Mutating a nanobody against an SRPBCC family protein

The target is an SRPBCC family protein from Pseudomonadota, or possibly one domain of it: MALFETAARFDAPAPLVWSYVSWDGMPKLVEGGFFTSADFPAGPEIRPGALRRLSTPDGSFTERLEDYRAADFTYRYRMVDTGPFPLTDYEGIVAVTPAGSGCCLKFGHSATLIGLSAAEWETGWLAIEASVFDFIRRQTGG

The starting binder is a nanobody (VHH): DVQLQESGGGLVQAGGSLRLSCAASGSFDKWYAVGWWRQAPGKEREFVARILRPDSIELADSVKGRFTISIDSAENTLALQMNRLKPEDTAVYYCFAAGFIIYWGQGTQVTVSS

Co-folded model of the target and the binder:
Amino acid sequence: MALFETAARFDAPAPLVWSYVSWDGMPKLVEGGFFTSADFPAGPEIRPGALRRLSTPDGSFTERLEDYRAADFTYRYRMVDTGPFPLTDYEGIVAVTPAGSGCCLKFGHSATLIGLSAAEWETGWLAIEASVFDFIRRQTGG
Amino acid sequence: DVQLQESGGGLVQAGGSLRLSCAASGSFDKWYAVGWWRQAPGKEREFVARILRPDSIELADSVKGRFTISIDSAENTLALQMNRLKPEDTAVYYCFAAGFIIYWGQGTQVTVSS
């Protein structure tokens, strides 16, 4: 079981940063070029069991919402179709924590890796999430 | 179906230079990270250098000031210029490209003799 977490601080308030990373915020990341498409195969209702399908040039994967706490700006999810990822038992967490007038965004990841060391896996997530943090800063002024 | 192929490795005396190249079937400009890792005998693979999109360059402390990483967009190649080589730089050097998954090359041997 490999564990990896990234975090970044923003000057923007938590609800604004949350709007980019909430379960249904993925269209904003499609507009940012991180995915080629996003859709919700089980419909638009946000509750445990909801599905989110994300497409990239490397393939598509499907995530299932496990726990959603919008008032706390956090949710947990799993991949039910891992697509191109060389892993199993993936769990993810997104959390936005208010801090003064700004906030801290955290992405947490755990998985069993297939043919890939933890250091190699972290390089991929670090690269993607650093770009996402930069995009959100540009969109929110900080 | 992404294929990465390194070239330019070989034997060189300490203080010398080598330039490694990596050719890809996809575009280096479109991946979130591209770069080089190396593996010395009996050791784990270690980070050498990477370019993070859009243009942030990171180098391992042990190679700063000696190695330079760049993309030649016209030739679609990733390069590692290695100067003032030391015996400690002896390793198999691997090209990598990271989208949502990571692609690795086959590796090219660099041997630095004292």

The site combines a helical stretch of the target, from Ala119 to Asp134, with loops bearing Phe34, Asp58, Pro84 and Phe85. The helix offers small and nonpolar residues between the acidic Glu120 and Asp134. Numbering is sequential along each chain and follows no antibody scheme.

At the start, the binder's Tyr32 in CDR1 and Leu52 in CDR2 meet the helix around target Ala127. In CDR3, Phe100, Ile101 and Tyr103 reach the target loops, while Phe96 and Ile102 rest on the helix. Framework residues Trp37, Arg45 and Trp104 cover target Ala119 and Glu120.

All structures and effects here are computed, not measured, with each effect drawn from comparing predictions. Each variant is built on the running best and judged against it.

Variant 1, Tyr32Asp/Ala33Met/Ile101Phe, is computed to be unfavorable. It has no reliable pose, so its contacts are unknown. The original Tyr32 lies against target Phe34, Ala127, Ile128 and Ser131, a mostly nonpolar patch that may be a poor home for a carboxylate.

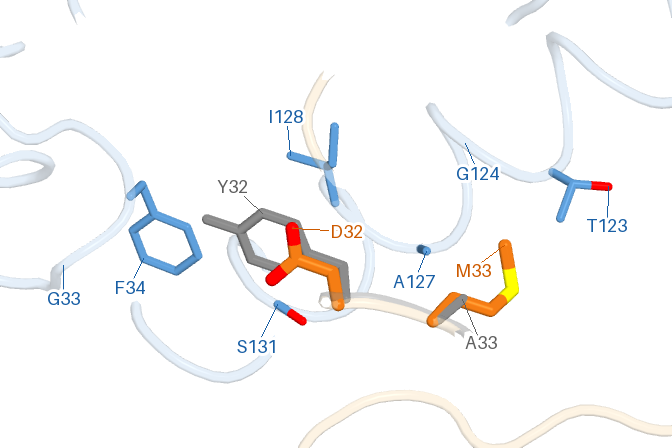
Tyr32Asp/Ala33Met laid onto the earlier pose near target Phe34, Ala127 and Ile128, with old side chains gray, new ones orange and target residues blue. In every panel, a dashed line is a polar contact in that particular model; the description keeps to bonds found in a majority of the models.

Variant 2, Ala33Met/Ile102Val, gives a predicted loss. Beforehand, Ala33 only grazes target Ala127, and Ile102 packs against target Glu120 and Gly124. One side chain grows as the other shrinks, but with the placement uncertain, the contacts cannot explain the result.

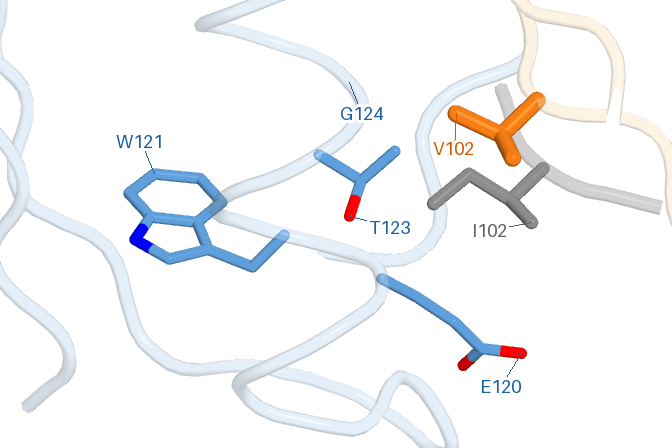
Ile102Val beside target Glu120, Thr123 and Gly124.

For variant 3, Ala33Asp/Leu52Ile/Tyr103Glu, the prediction is a loss. No dependable pose emerges. Tyr103 had a hydrogen bond to target Asp58, so a glutamate there could replace an attraction with repulsion between two acids.

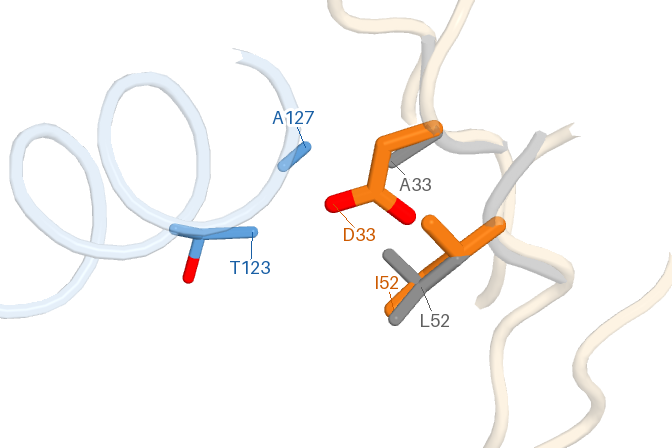
Ala33Asp/Leu52Ile laid onto the earlier pose, with target Thr123 and Ala127.

Variant 4 combines Tyr32Asn/Ala33Met/Ile102Leu and is computed to be unfavorable. It removes the ring beside target Phe34 and reshapes the side chain over target Glu120. Where the new residues settle is unresolved.

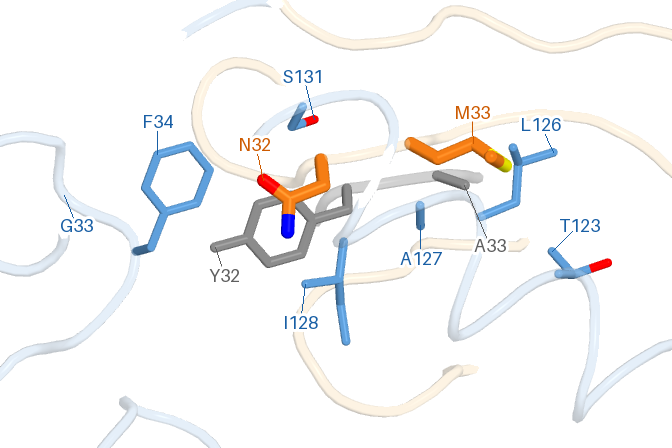
Tyr32Asn/Ala33Met near target Phe34, Leu126, Ala127 and Ser131.

Gly99Asp/Phe100Tyr/Ile101Leu, variant 5, brings a predicted loss. The starting Phe100 nestles among target Phe35, Thr56, Phe61, Phe85 and Ile128, where an added hydroxyl may be costly to bury. Asp99 could also bring negative charge near target Asp58. Without a trustworthy pose, both ideas are conjecture.

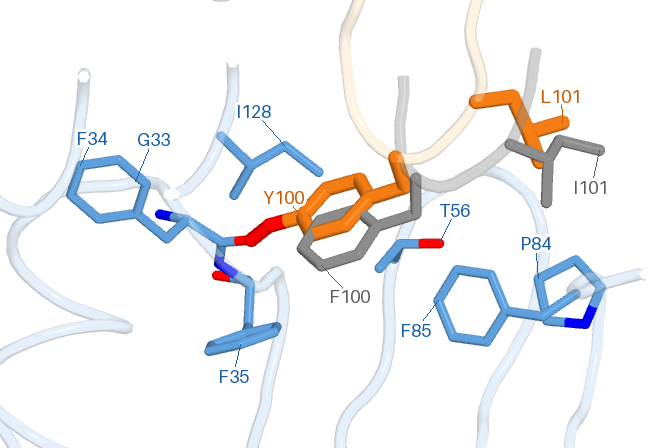
Phe100Tyr/Ile101Leu among target Phe35, Thr56, Pro84 and Phe85.

Variant 6, Tyr32Asn/Ala33Met, is computed to be unfavorable. This is variant 4 with Ile102 left intact, and it too cannot be placed with confidence. The CDR1 pair facing target Ala127 is therefore enough to set back the starting design.

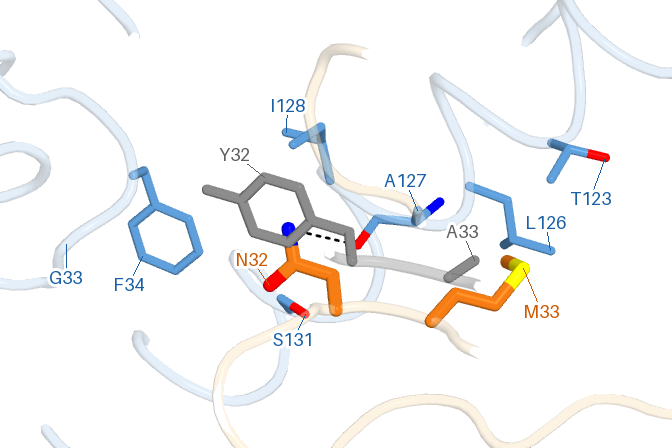
Tyr32Asn/Ala33Met facing target Phe34, Ala127 and Ile128.

With Phe96Thr/Ala98Arg/Ile102Val, variant 7 shows a predicted loss. It gives up the ring resting on target Thr123 and puts a long, charged arginine where alanine just reached target Gly124. Lost packing and crowding are both plausible, though the new geometry is uncertain.

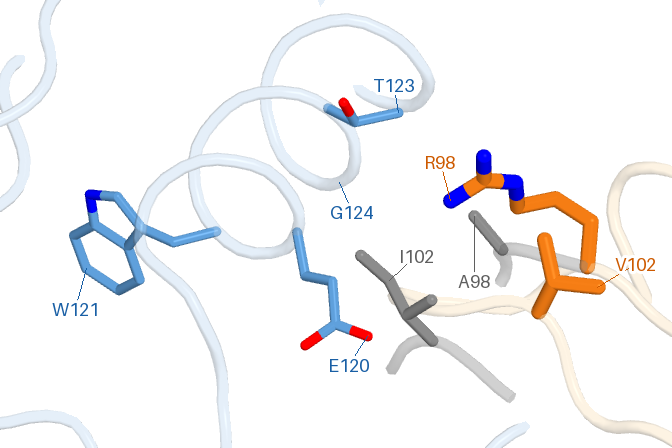
Ala98Arg/Ile102Val near target Glu120, Thr123 and Gly124.

Variant 8, Ala33Met/Leu52Ile, is computed to be unfavorable. Both positions originally face target Ala127, but no clear pose shows how their replacements fit. The starting design is still the running best.

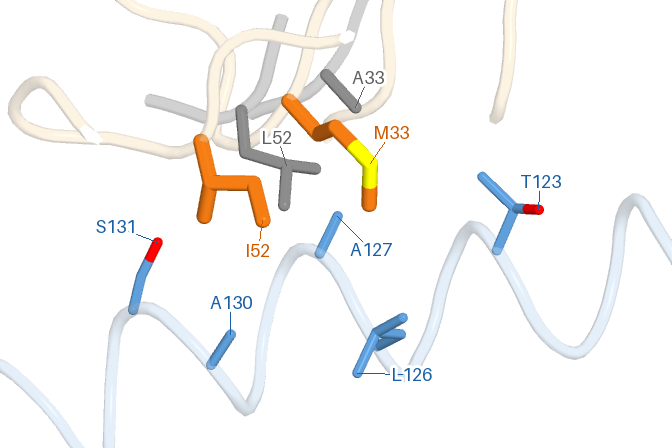
Ala33Met/Leu52Ile beside target Leu126, Ala127 and Ala130.

Variant 9, Tyr32Asn/Leu52Phe/Gly99Asn, gives a predicted gain and becomes the running best. Asn32 lets go of target Phe34 but keeps Ala127 and Ile128 and hydrogen bonds to Ser131. Phe52 spreads across target Leu126, Ala127 and Ala130, where leucine reached only Ala127; the small alanines probably leave room for a flat ring. Asn99 makes a backbone-to-backbone hydrogen bond with target Ile128, which glycine hardly touched.

Other CDR3 contacts shift too. Phe100 trades target Phe35, Thr56 and its backbone hydrogen bond to Asp58 for Gly124 and Trp125, and Ile102 picks up target Thr123. The three mutations go forward together, and none can be credited alone.

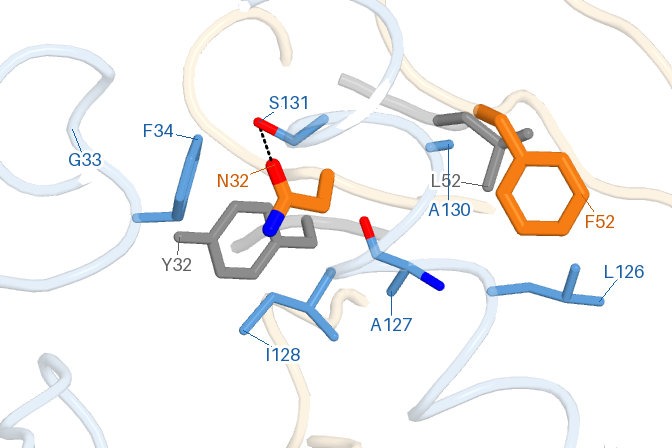
Tyr32Asn/Leu52Phe along target Leu126, Ala127, Ala130 and Ser131.

Variant 10, Pro54Lys/Ile101Tyr, is computed to be strongly unfavorable. In the running best, Pro54 skims target Asp134, while Ile101 packs against target Asp58 and Phe85 and hydrogen bonds to that aspartate through its backbone. Tyrosine may be too bulky there, but the variant has no reliable pose to confirm it.

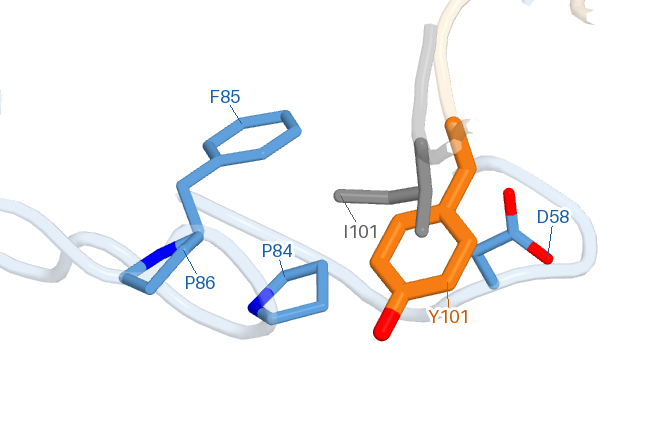
Ile101Tyr beside target Asp58, Pro84 and Phe85.

Ile101Leu/Ile102Val, variant 11, yields a large predicted gain, and both mutations are kept. Their partners do not change: Leu101 still meets target Asp58 and Phe85, and Val102 still meets target Glu120 and Thr123. The visible difference is at neighboring Phe100, which regains its backbone hydrogen bond to target Asp58 and adds packing against Leu116 and Ile128. Modest changes in branching and size may let the whole loop seat better.

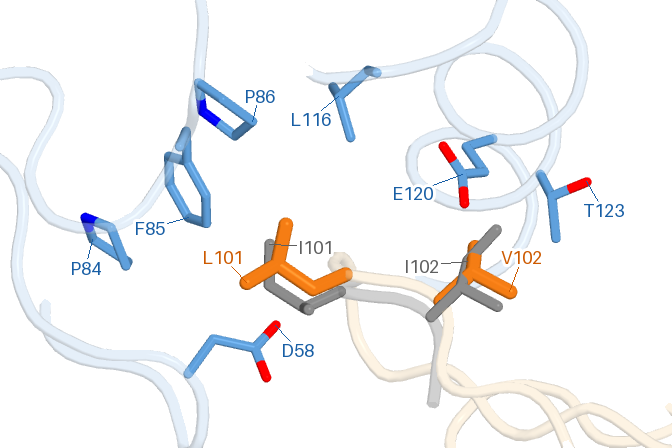
Ile101Leu/Ile102Val with target Asp58, Phe85, Glu120 and Thr123.

Variant 12, Asn32Tyr/Phe52Leu/Arg53Gly, comes out as a predicted loss. Asn32, at this stage packing only against target Ala127, gives way to a tyrosine that recovers its original patch and hydrogen bonds to the backbone of target Gly33. However, Leu52 keeps only target Ala130, and removing Arg53 costs a hydrogen bond to the backbone of target Gly32. The CDR2 losses seem to outweigh the added CDR1 contacts.

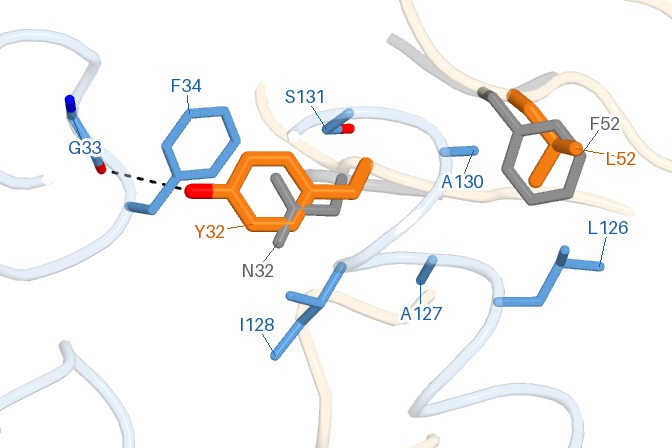
Asn32Tyr/Phe52Leu near target Gly33, Phe34, Ala127 and Ala130.

In variant 13, Ala33Arg/Val102Pro is computed to be strongly unfavorable. The binder can no longer be placed reliably. Arginine may not fit where alanine sat against target Ala127, and proline may distort the CDR3 backbone over target Glu120 and Thr123.

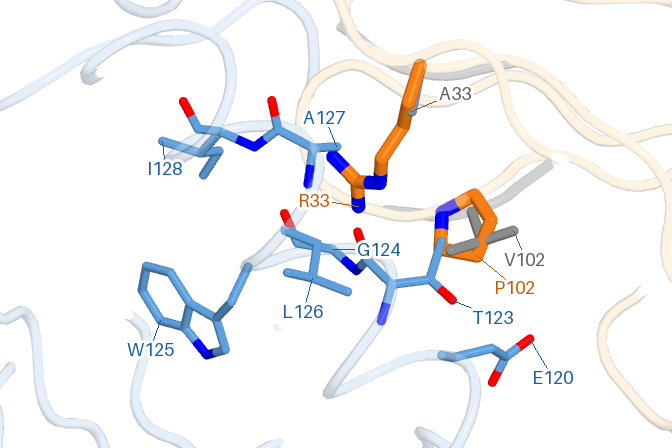
Ala33Arg/Val102Pro laid onto the earlier pose, with target Glu120, Thr123 and Ala127.

Variant 14, Asn32Phe/Ala33Thr/Phe52Gly, produces a large predicted loss. Phe32 finds target Gly33, Phe34 and Ile128, and Thr33 adds a hydrogen bond to the backbone of target Ala127. Yet Gly52 leaves target Leu126, Ala127 and Ala130 and merely brushes Ser131, while Phe100 loses its backbone bond to target Asp58. As in variant 12, new CDR1 contacts apparently cannot make up for the missing CDR2 ring.

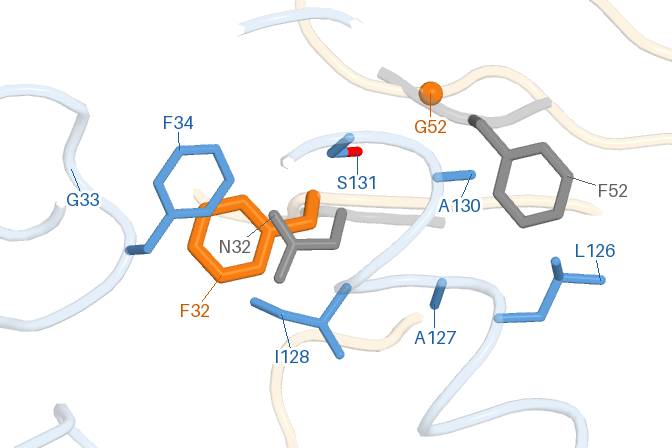
Asn32Phe/Phe52Gly with target Phe34, Leu126, Ile128 and Ala130.

Asn32Gly/Pro54Ser, variant 15, is computed to be about neutral and is not carried forward. Gly32 and Phe52 both lose their packing against target Ala127, while Ser54 settles against target Asp134, which proline scarcely reached. These changes may cancel, or each may matter little.

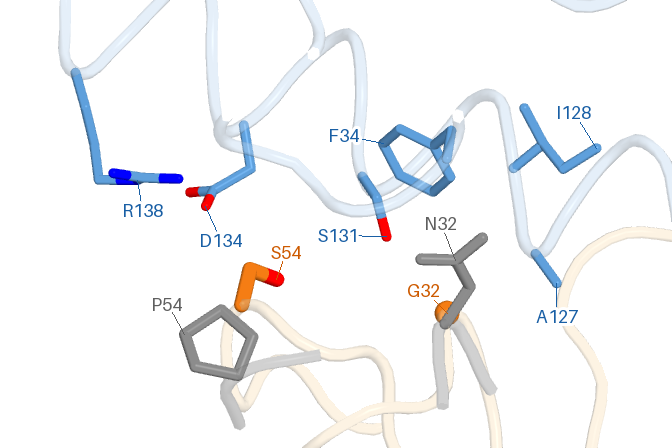
Asn32Gly/Pro54Ser near target Ala127, Ser131, Asp134 and Arg138.

For variant 16, Leu101Glu/Tyr103Phe, the predicted loss is large. Glu101 gives up leucine's packing and sets a negative charge close to target Asp58, and Phe103 lacks the hydroxyl that bonded to that same aspartate. Phe100 also loses its contacts with target Asp58 and Leu116, and Phe52 slips off target Ala127, although Arg50 gains target Leu126. Repulsion and lost hydrogen bonds around the aspartate are the likely causes.

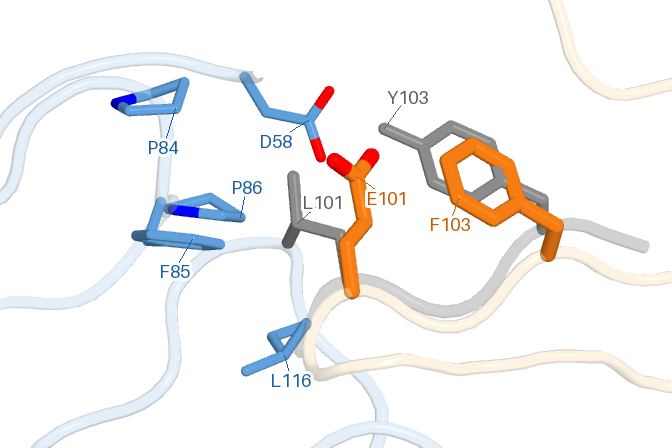
Leu101Glu/Tyr103Phe beside target Asp58, Phe85 and Leu116.

Variant 17, Ala33Met/Pro54Ser, is computed to be favorable and becomes the running best. Met33 keeps alanine's contact with target Ala127 and extends to Leu126, a natural partner for a flexible nonpolar chain. Ser54 again meets target Asp134. Meanwhile, Phe52 releases target Ala127 and Phe100 releases target Leu116. Every earlier variant containing Ala33Met was a predicted loss, but those were built on the starting design with other partners, so its effect may depend on its surroundings.

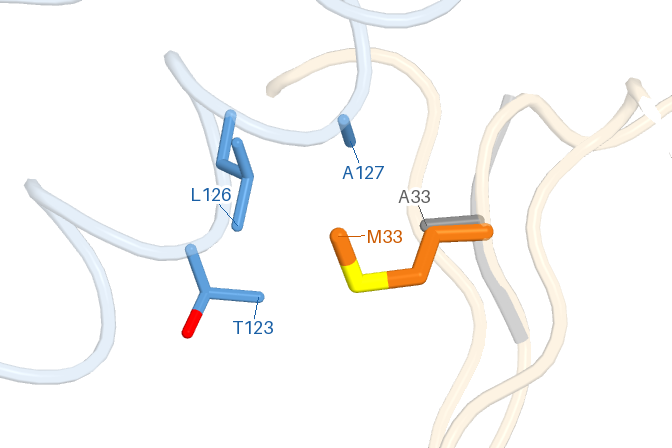
Ala33Met beside target Thr123, Leu126 and Ala127.

Variant 18, Asn32Ser/Arg50Tyr/Asn99Val, is computed to be strongly unfavorable. In the running best, Asn32 again packs against target Ala127 and Ile128 and hydrogen bonds to Ser131; serine drops Ile128 and bonds to Ser131 through its own backbone. Tyr50 and Val99 replace glancing contacts with packing against target Leu126 and Pro57, respectively, and Met33 adds target Thr123. These contacts do not readily explain so large a loss.

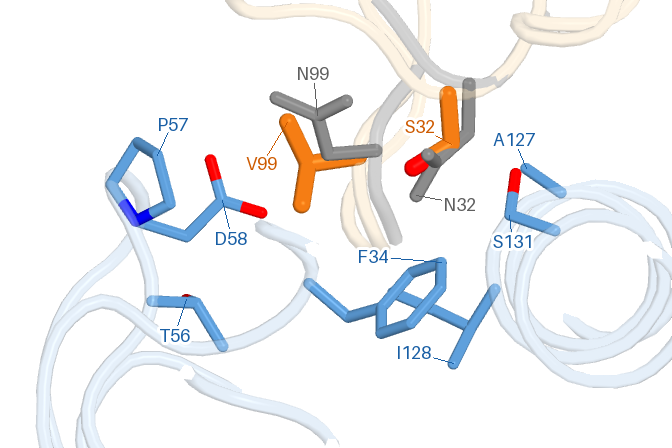
Asn32Ser/Asn99Val near target Pro57, Ala127, Ile128 and Ser131.

The best design overall is variant 17, a large predicted gain over the start. It carries Tyr32Asn/Ala33Met/Leu52Phe/Pro54Ser/Gly99Asn/Ile101Leu/Ile102Val.

Its sequence is: DVQLQESGGGLVQAGGSLRLSCAASGSFDKWNMVGWWRQAPGKEREFVARIFRSDSIELADSVKGRFTISIDSAENTLALQMNRLKPEDTAVYYCFAANFLVYWGQGTQVTVSS

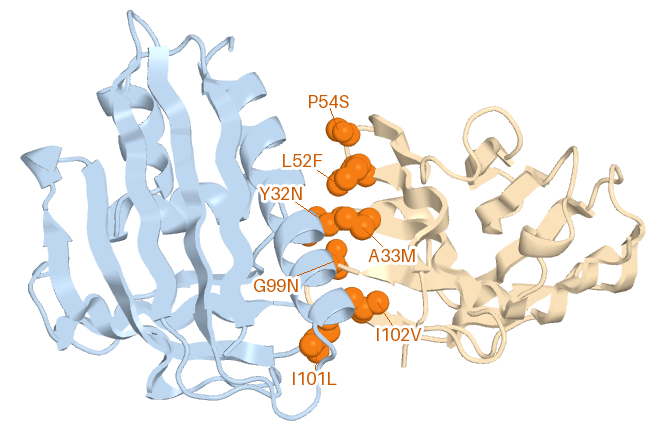
The whole final complex, with the target pale blue, the binder pale orange and side chains that differ from the start as orange spheres.

Against this target, the predictions favor nonpolar cover for the helix, with small polar residues alongside. Binder Phe52 lies over target Leu126 and Ala130, and Met33, in this setting, over target Leu126 and Ala127. Asn32 hydrogen bonds to target Ser131, and Ser54 meets target Asp134. In CDR3, the favored pattern is Asn99, an aromatic Phe100 against target Phe85, Gly124 and Trp125, then moderately sized aliphatic residues, Leu101 and Val102, with the Tyr103 hydroxyl bonded to target Asp58. The binder's aromatic Trp37, Phe96 and Trp104 remain on target Ala119, Thr123 and Glu120, respectively.

The predictions disfavor acids near target Asp58, loss of the ring at binder position 52, charged residues at 33, aromatic rings at 101 and proline at 102. Because the mutations came in combinations, these preferences are inferences, best applied with the neighboring residues in mind.